Researcher: The target is a 4'-phosphopantetheinyl transferase family protein from Streptomyces roseolus, possibly one domain of it. The binder is a 64-residue minibinder. How does the starting design sit?

Target sequence: MPIDRTCHHCGADHGRPRWDTEAPLDYSVAHTARWILIAVVAEGLVGVDMEELPGPPPSPRLEAKSLTAPERALLADIPPADRPAAFLRLWTRKEAATKLTGHGLATPFAGLDTTTPLLTHPRVPAPLHLRDLPLPAPRHLAALATTHPATRLTTSRLDVLLRPDGTRGTEAAGGA

Starting binder sequence: RRRRRRLLRRLRRGDRESVEIVEVPVGDDETVEDVLRRLEEVGLEEIAEDALEELARRNGRRRR

Computed backbone of the complex, before any changes:
Amino acid sequence: MPIDRTCHHCGADHGRPRWDTEAPLDYSVAHTARWILIAVVAEGLVGVDMEELPGPPPSPRLEAKSLTAPERALLADIPPADRPAAFLRLWTRKEAATKLTGHGLATPFAGLDTTTPLLTHPRVPAPLHLRDLPLPAPRHLAALATTHPATRLTTSRLDVLLRPDGTRGTEAAGGA
Amino acid sequence: RRRRRRLLRRLRRGDRESVEIVEVPVGDDETVEDVLRRLEEVGLEEIAEDALEELARRNGRRRR
Repeated sequence: MPIDRTCHHCGADHGRPRWDTEAPLDYSVAHTARWILIAVVAEGLVGVDMEELPGPPPSPRLEAKSLTAPERALLADIPPADRPAAFLRLWTRKEAATKLTGHGLATPFAGLDTTTPLLTHPRVPAPLHLRDLPLPAPRHLAALATTHPATRLTTSRLDVLLRPDGTRGTEAAGGA
Repeated sequence: RRRRRRLLRRLRRGDRESVEIVEVPVGDDETVEDVLRRLEEVGLEEIAEDALEELARRNGRRRR
């Protein structure tokens, strides 16, 4: 939106835009050039991020701004050839957590330790639950952040390109 | 609209520990923006708008 004189439903980033005022659910969207990923919860908050490998190598400035000491130790303890993917995995978790809390008051990534599945976040009174997501694509990483444990994942595939022939585009993604 | 209601019905059967993950492929001959516009056709217009705003934020972040 070039010069937005209208706040859509209140400036977008009170943290949790709602897409249906009758259903109090939360969602988060991430994408690469090849996939769009949508995470939806009926209670609590959610953030999701997805990145494609190989991504651009992180600059030294980005690494300094992004990693905690435990995360630096984790990277130092793996083979150099695996470090770019490991960095991107940590990055993806931090982005997911940041989307959950909202971008307007994001916490510096160096203050978010993602080496464990419970993240202490200064903007949230209880720990956030982090989980790496399995994806059908071999060169993708995805992470999920939720306010409740995410113990039951249900995956569907929405193929909007198959609408005209009465196909089952949105009914069963990947599982049929 | 019917696809949105099926998604909502699935979530209502889940508990607070349930997460619905929807994967939307982007074809070789199209862009993410093309597919996001099609999400409006299936009743997911707020999701599409939020995703387009995020794309713009990532590009702007690099400029800062």

Modeller: Binder strand 18–25 lies at the centre, its backbone hydrogen-bonding with two stretches of the target, one around I36 to V40 and the other from R152 to L158. The binder's V19 and I21 point nonpolar side chains at the target, while its helices add contacts around the strand. Charge pairs sit further out, such as binder D15 with target R152. The structures are computed, and every effect I report rests on a structure prediction model's interface score, not a measurement.

Researcher: The first step is E53L, in helix 4 of the binder. E53 has no lasting contact with the target. Does the replacement impair predicted binding?

Modeller: No, predicted binding is preserved, and the baseline stays as it is. L53 finds no lasting target contact either, so a change of charge here probably has little to act on.

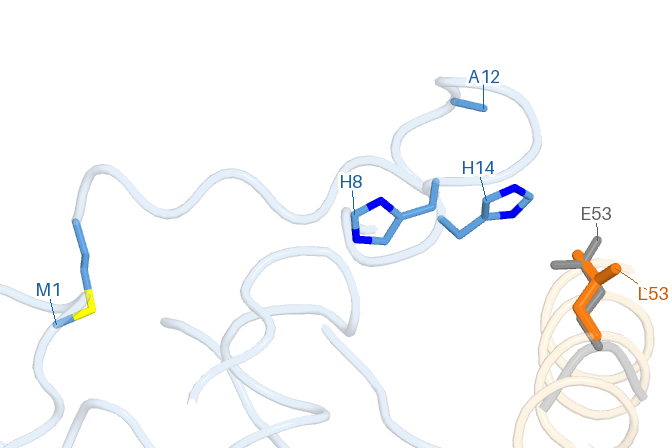
Close-up of E53L, with the old side chain in gray, the new one in orange and target residues M1, H8, A12 and H14 in blue. Only one of the repeated predictions is pictured each time, with dashes for its possible hydrogen bonds; some don't hold up in repeat predictions, and the text doesn't count them.

Researcher: Now S18G and V19E together, at the start of the binder strand. S18 hydrogen-bonds to target R152; V19 touches target V41, L144, A150 and L153. What is the consequence for binding?

Modeller: Binding is predicted to become weaker, so neither is kept. E19 holds on to target V41 and A150 but loses L144 and L153, and G18 loses the bond to R152. An acidic side chain probably suits that nonpolar patch poorly, though this step can't divide the blame between the two.

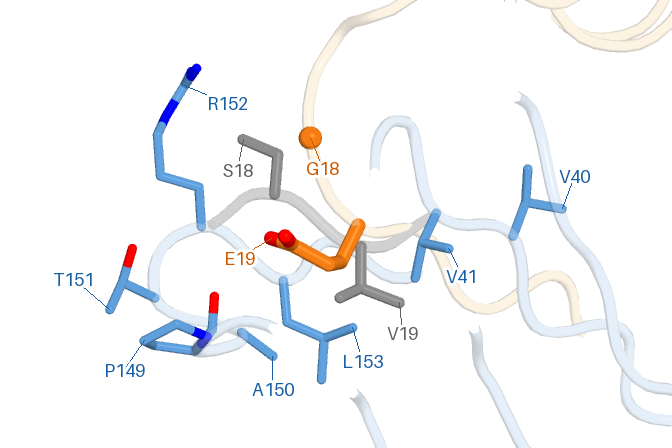
Close-up of S18G and V19E with target residues V40, V41, P149, A150, T151, R152 and L153.

Researcher: Is V22L, mid-strand, a favourable change? V22 touches target L158 and pairs by backbone with target I38.

Modeller: It is predicted to be neutral, and the baseline is unchanged. L22 keeps both interactions and adds side-chain contact with I38, while binder V32 loses target A33. Both residues are nonpolar, so the surface probably sees much the same chemistry.

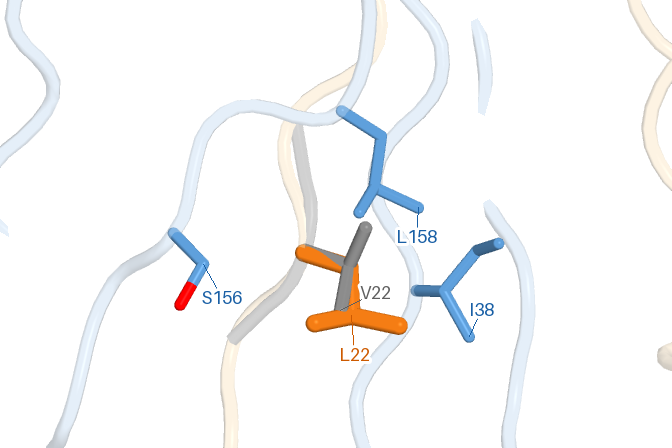
Close-up of V22L with target residues I38, S156 and L158.

Researcher: Take V19R with I21V. V19 sits against target V41, L144, A150 and L153, and I21 against target L37, A39 and T155. Will the target be bound less tightly?

Modeller: Yes, far less tightly by prediction, and both are dropped. The model no longer places the binder reliably, so there are no new contacts to read. A positive charge in V19's nonpolar surroundings is a plausible cause, but the two replacements aren't separated.

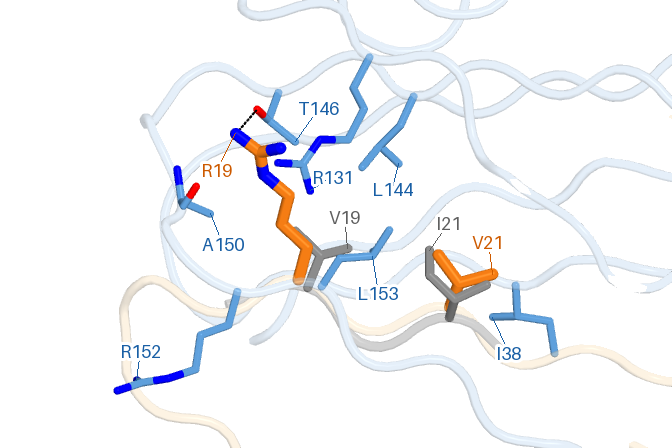
Close-up of V19R and I21V with target residues I38, R131, L144, T146, A150, R152 and L153.

Researcher: Compare the A51L variant with the baseline. A51, in helix 4, touches only target V29. Which is predicted to bind more tightly?

Modeller: Neither; they look equivalent, and A51 stays. L51 reaches target H31 and I36 as well as V29, but the binder settles differently and V32 loses H31 and A33. The larger side chain's gains are probably offset by such losses.

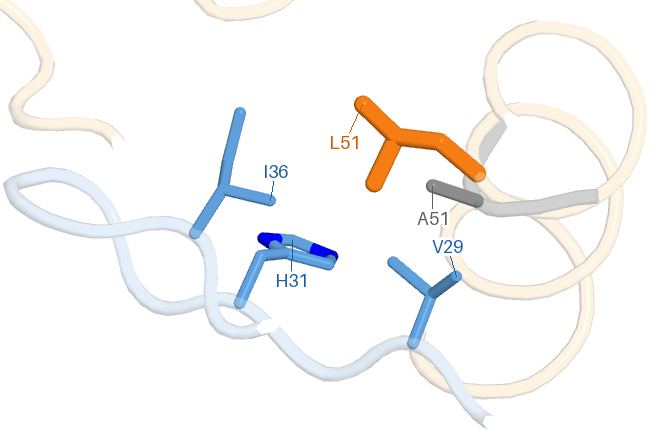
Close-up of A51L with target residues V29, H31 and I36.

Researcher: L39F is in helix 3, where L39 only grazes target L158 and V160. Is binding impaired?

Modeller: No, it is predicted to hold level, and the baseline stays. F39 makes fuller contact with target I36, I38 and L158, yet this brings no computed gain. The contacts don't explain why.

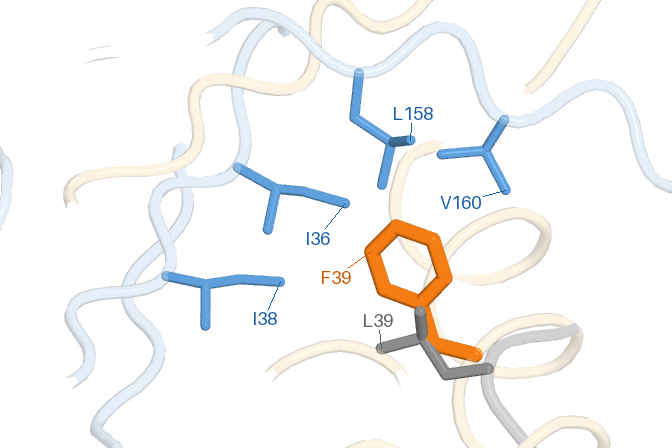
Close-up of L39F with target residues I36, I38, L158 and V160.

Researcher: What does E41Q do to binding? E41, also in helix 3, forms a salt bridge with target R163.

Modeller: Nothing noticeable in the prediction, so E41 remains. Q41 is uncharged and has no lasting target contact. The lost charge pair probably contributes little.

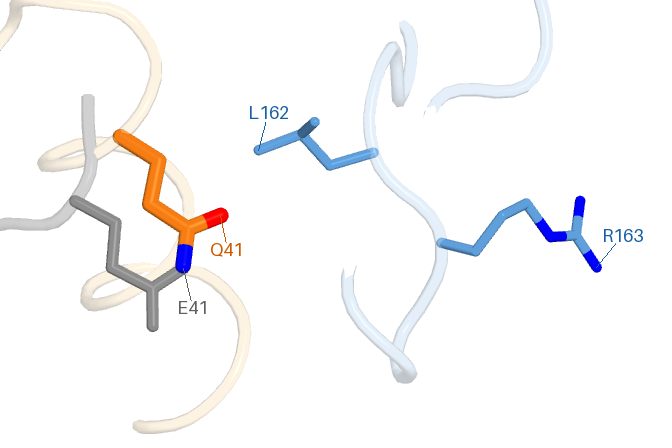
Close-up of E41Q with target residues L162 and R163.

Researcher: Next is I21L. I21 is in the strand, touching target L37, A39 and T155, with backbone bonds to T154 and S156. Is the change favourable?

Modeller: Yes, predicted binding is better, and I21L joins the baseline. L21 keeps L37, A39 and both backbone partners, and trades T155 for target L133. That extra nonpolar contact may help, but the binder also shifts: its I47 now meets target L158, so the cause isn't certain.

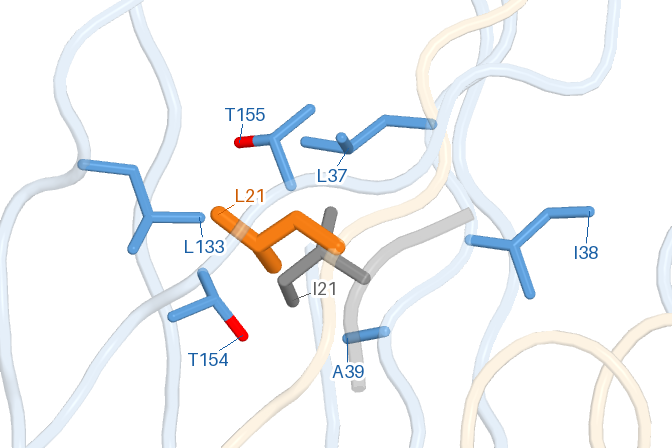
Close-up of I21L with target residues L37, I38, A39, L133, T154 and T155.

Researcher: On the new baseline, R16F comes with L39Q. R16 contacts target E43 and H148, with a salt bridge to E43; L39 now touches target I36. Will binding be less tight?

Modeller: Yes, much less tight by prediction, and neither is kept. F16 still touches E43 and H148 but can't form the salt bridge, and Q39 loses I36. Lost charge pairing and a polar group in a nonpolar spot could both matter; this step can't weigh them.

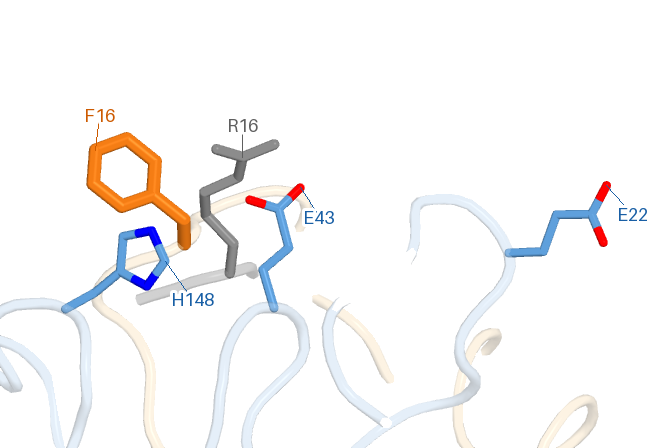
Close-up of R16F with target residues E22, E43 and H148.

Researcher: Compare V26L with the baseline. V26 is in the loop after the strand, touching target A33, R34, W35 and I36. Which binds more tightly?

Modeller: Neither, by prediction, so V26 stays. L26 keeps R34, W35, I36 and the backbone bond to R34, losing only A33. The nonpolar character survives, which probably explains the level result, even though binder D28 loses its salt bridge with R34.

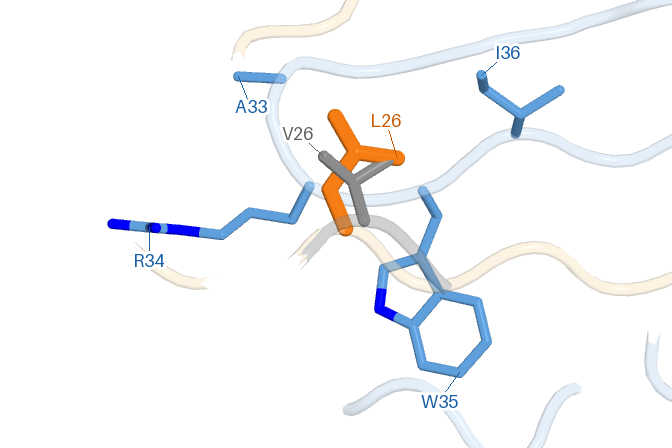
Close-up of V26L with target residues A33, R34, W35 and I36.

Researcher: S18K and E20D arrive together. S18 bonds to target R152. E20 bonds to target T154 and S156, and its backbone pairs with V40. Is binding impaired?

Modeller: Yes, it is predicted to be weaker, and both are discarded. K18 lies against target R152 and T154, while D20 keeps only the backbone pairing with V40. Two positive charges close together, K18 and R152, are a likely drawback, but E20D could contribute too.

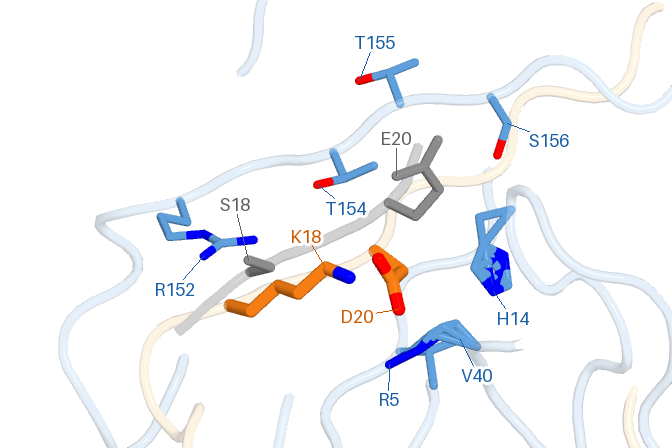
Close-up of S18K and E20D with target residues R5, H14, V40, R152, T154, T155 and S156.

Researcher: What consequence does V26M have, given V26's contacts with target A33, R34, W35 and I36?

Modeller: Predicted binding becomes far weaker, and V26 stays. M26 keeps R34 and I36 but loses A33 and W35. L26 also lost A33 without harm, so W35 is the telling difference at this position. Even so, the contacts don't fully account for so large a drop.

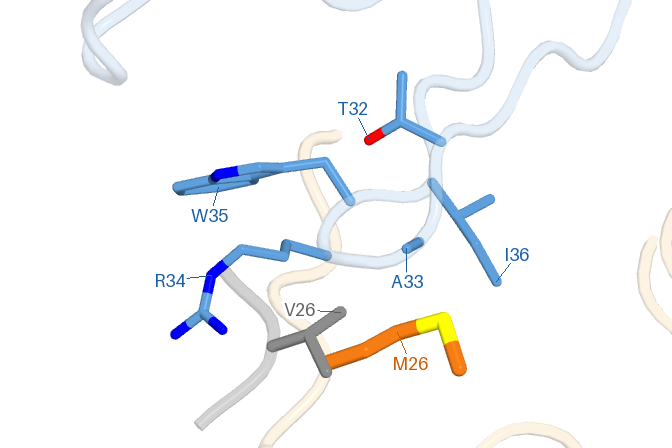
Close-up of V26M with target residues T32, A33, R34, W35 and I36.

Researcher: V19E now comes alone. V19 still touches target V41, L144, A150 and L153. Is it favourable?

Modeller: No, it is predicted to be strongly unfavourable, and V19 stays. E19 keeps its backbone bonds to target R152 and T154 but again loses L144 and L153. With no partner edit to share the blame, a charge in nonpolar surroundings is the likeliest reason.

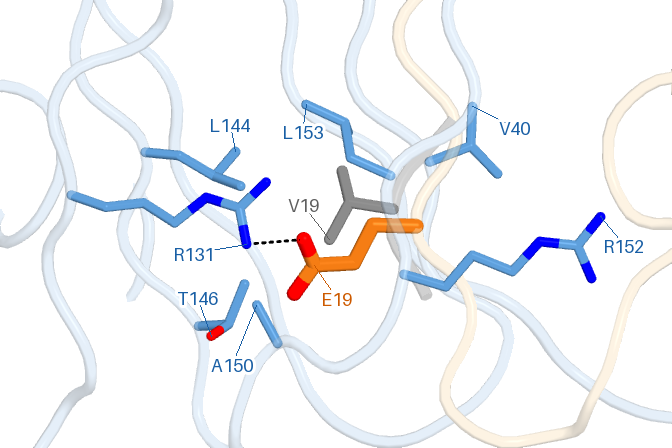
Close-up of V19E with target residues V40, R131, L144, T146, A150, R152 and L153.

Researcher: And E20D alone, where E20 bonds to target T154 and S156? Will the target be held less tightly?

Modeller: No, about equally tightly by prediction; the baseline keeps E20. D20 is shorter and loses both partners, keeping its backbone pairing with V40. Those side-chain bonds probably matter little, which shifts suspicion for the earlier paired loss towards S18K.

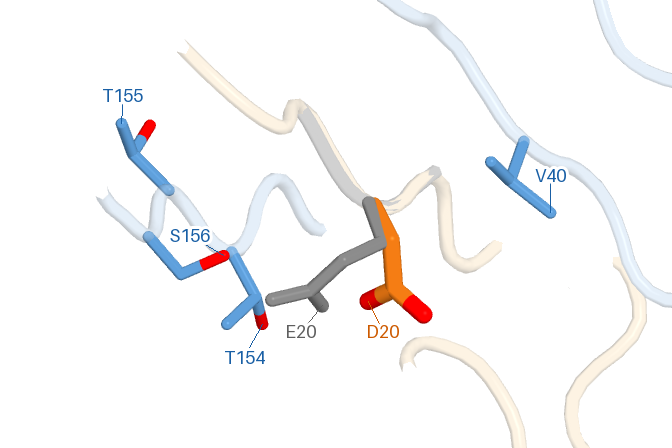
Close-up of E20D with target residues V40, T154, T155 and S156.

Researcher: Compare the variant carrying E20V and E23M with the baseline. E20 has the contacts just described; E23 touches target W35, P136 and T155. Which is predicted to bind better?

Modeller: The variant, plainly, so both replacements join the baseline. V20 gives up T154 and S156 but keeps the V40 pairing. M23 keeps E23's contacts, adds target L135, and its backbone bonds to S156 and L158. A nonpolar side chain probably suits W35, L135 and P136 better than a charge, but the gain belongs to the pair.

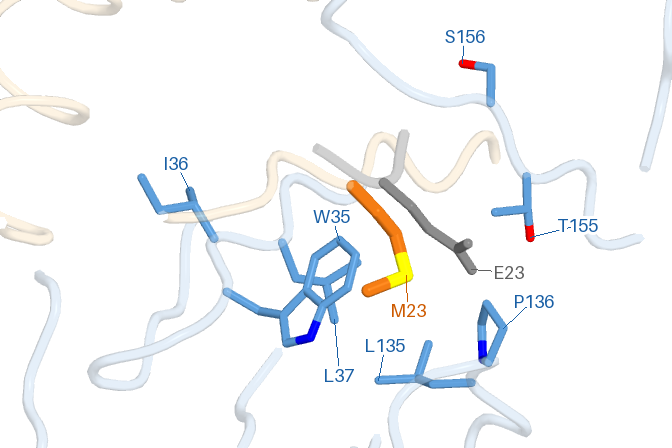
Close-up of E23M with target residues W35, I36, L37, L135, P136, T155 and S156.

Researcher: L52Y is in helix 4. L52 touches target L25, V40, V41 and A42. Is binding impaired?

Modeller: Yes, predicted binding is weaker, and L52 stays. Y52 keeps none of those contacts. Tyrosine is bulkier and more polar, so it probably fits this nonpolar site badly.

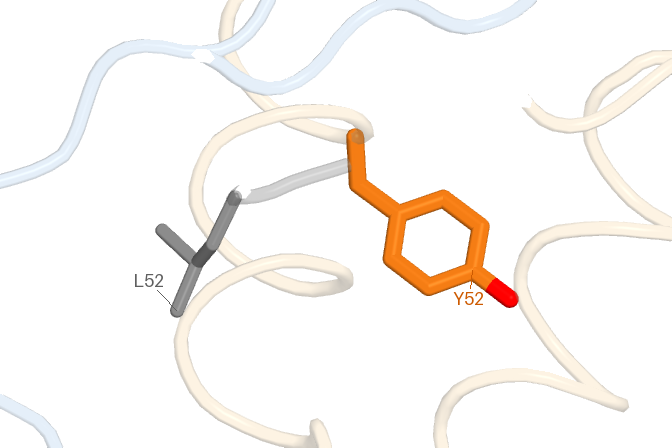
Close-up of L52Y, with the old binder laid onto the new pose and no target residue close enough to be drawn.

Researcher: What do E17D and E54D do together? E17 touches target P149 and bonds to T151; E54 only brushes target A172.

Modeller: Predicted binding becomes weaker, and neither is kept. D17 retains P149 and its backbone bonds to T151 and R152 but loses the additional bond to T151, and D54 touches nothing lasting. The shorter acid at 17 may fall short, though the step doesn't isolate it.

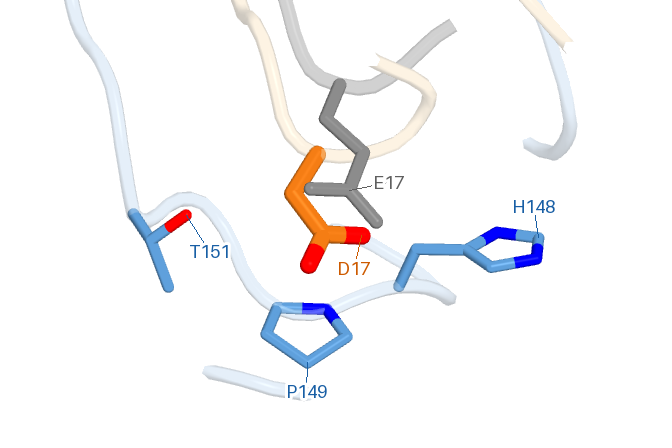
Close-up of E17D with target residues H148, P149 and T151.

Researcher: Is V35L favourable? V35, in helix 3, touches target I36.

Modeller: Neutral, by prediction, and V35 stays. L35 touches the same isoleucine, so one nonpolar side chain probably does the other's job.

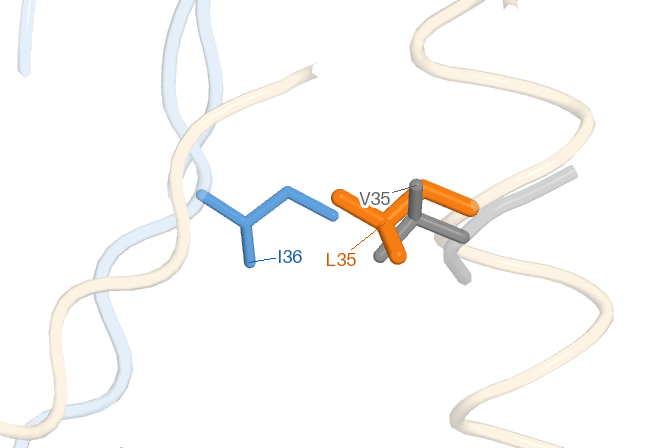
Close-up of V35L with target residue I36.

Researcher: M23V revisits the strand. M23 touches target W35, L135, P136 and T155. Will binding be less tight?

Modeller: No, it is predicted to be equally tight, and M23 stays. V23 keeps W35 and the backbone bonds to S156 and L158 but loses L135, P136 and T155. Those extra contacts probably aren't essential while the residue remains nonpolar.

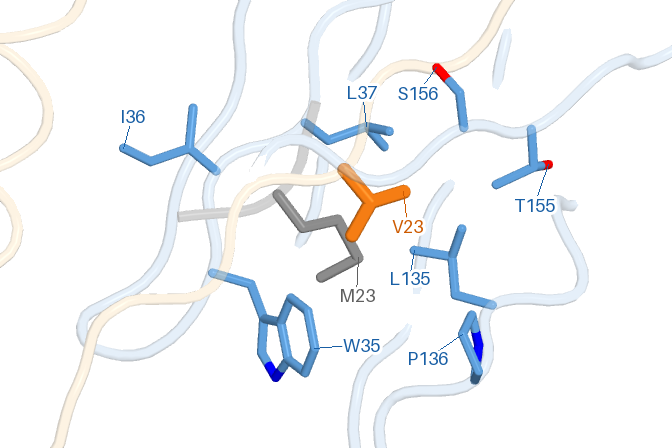
Close-up of M23V with target residues W35, I36, L37, L135, P136, T155 and S156.

Researcher: Which design ends up best?

Modeller: The one carrying E20V, I21L and E23M, predicted to bind far better than the start.

Final binder sequence: RRRRRRLLRRLRRGDRESVVLVMVPVGDDETVEDVLRRLEEVGLEEIAEDALEELARRNGRRRR

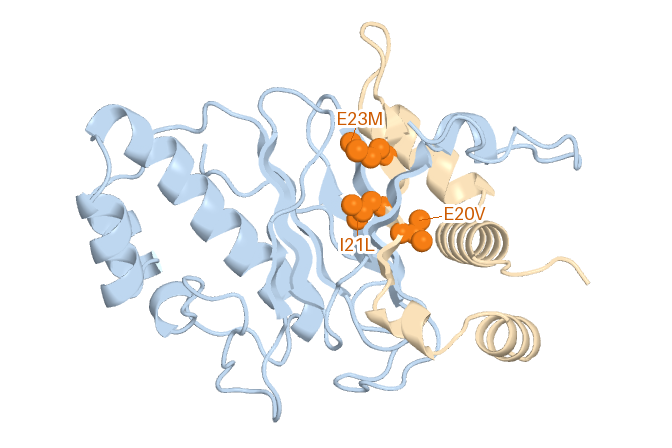
The whole final complex, with the target in pale blue, the binder in pale orange and the side chains that differ from the start as orange spheres.

Researcher: So what does this target want from a binder?

Modeller: The predictions favor a strand that pairs by backbone with both target stretches and shows them nonpolar side chains. Position 19 wants valine rather than glutamate; arginine also looks poor, though it was tried only alongside I21V. Position 21 favors leucine over isoleucine. At 23, methionine and valine serve equally; replacing glutamate there helped, but only together with E20V. Position 20 itself tolerates aspartate.

Around the strand, 52 wants leucine, not tyrosine, and 26 accepts valine or leucine but not methionine. Positions 22 and 35 take either valine or leucine. At 39, phenylalanine does as well as leucine, while glutamine is doubtful because it was tried only with R16F.

Polar positions call for more caution. Keeping serine at 18, away from lysine beside the target's R152, looks sensible, as does keeping R16 opposite E43 and E17 near T151, but none of these was tested alone. Changes at 41, 51 and 53 make little predicted difference. Above all, avoid putting charge against the target's nonpolar patch at V41, L144, A150 and L153.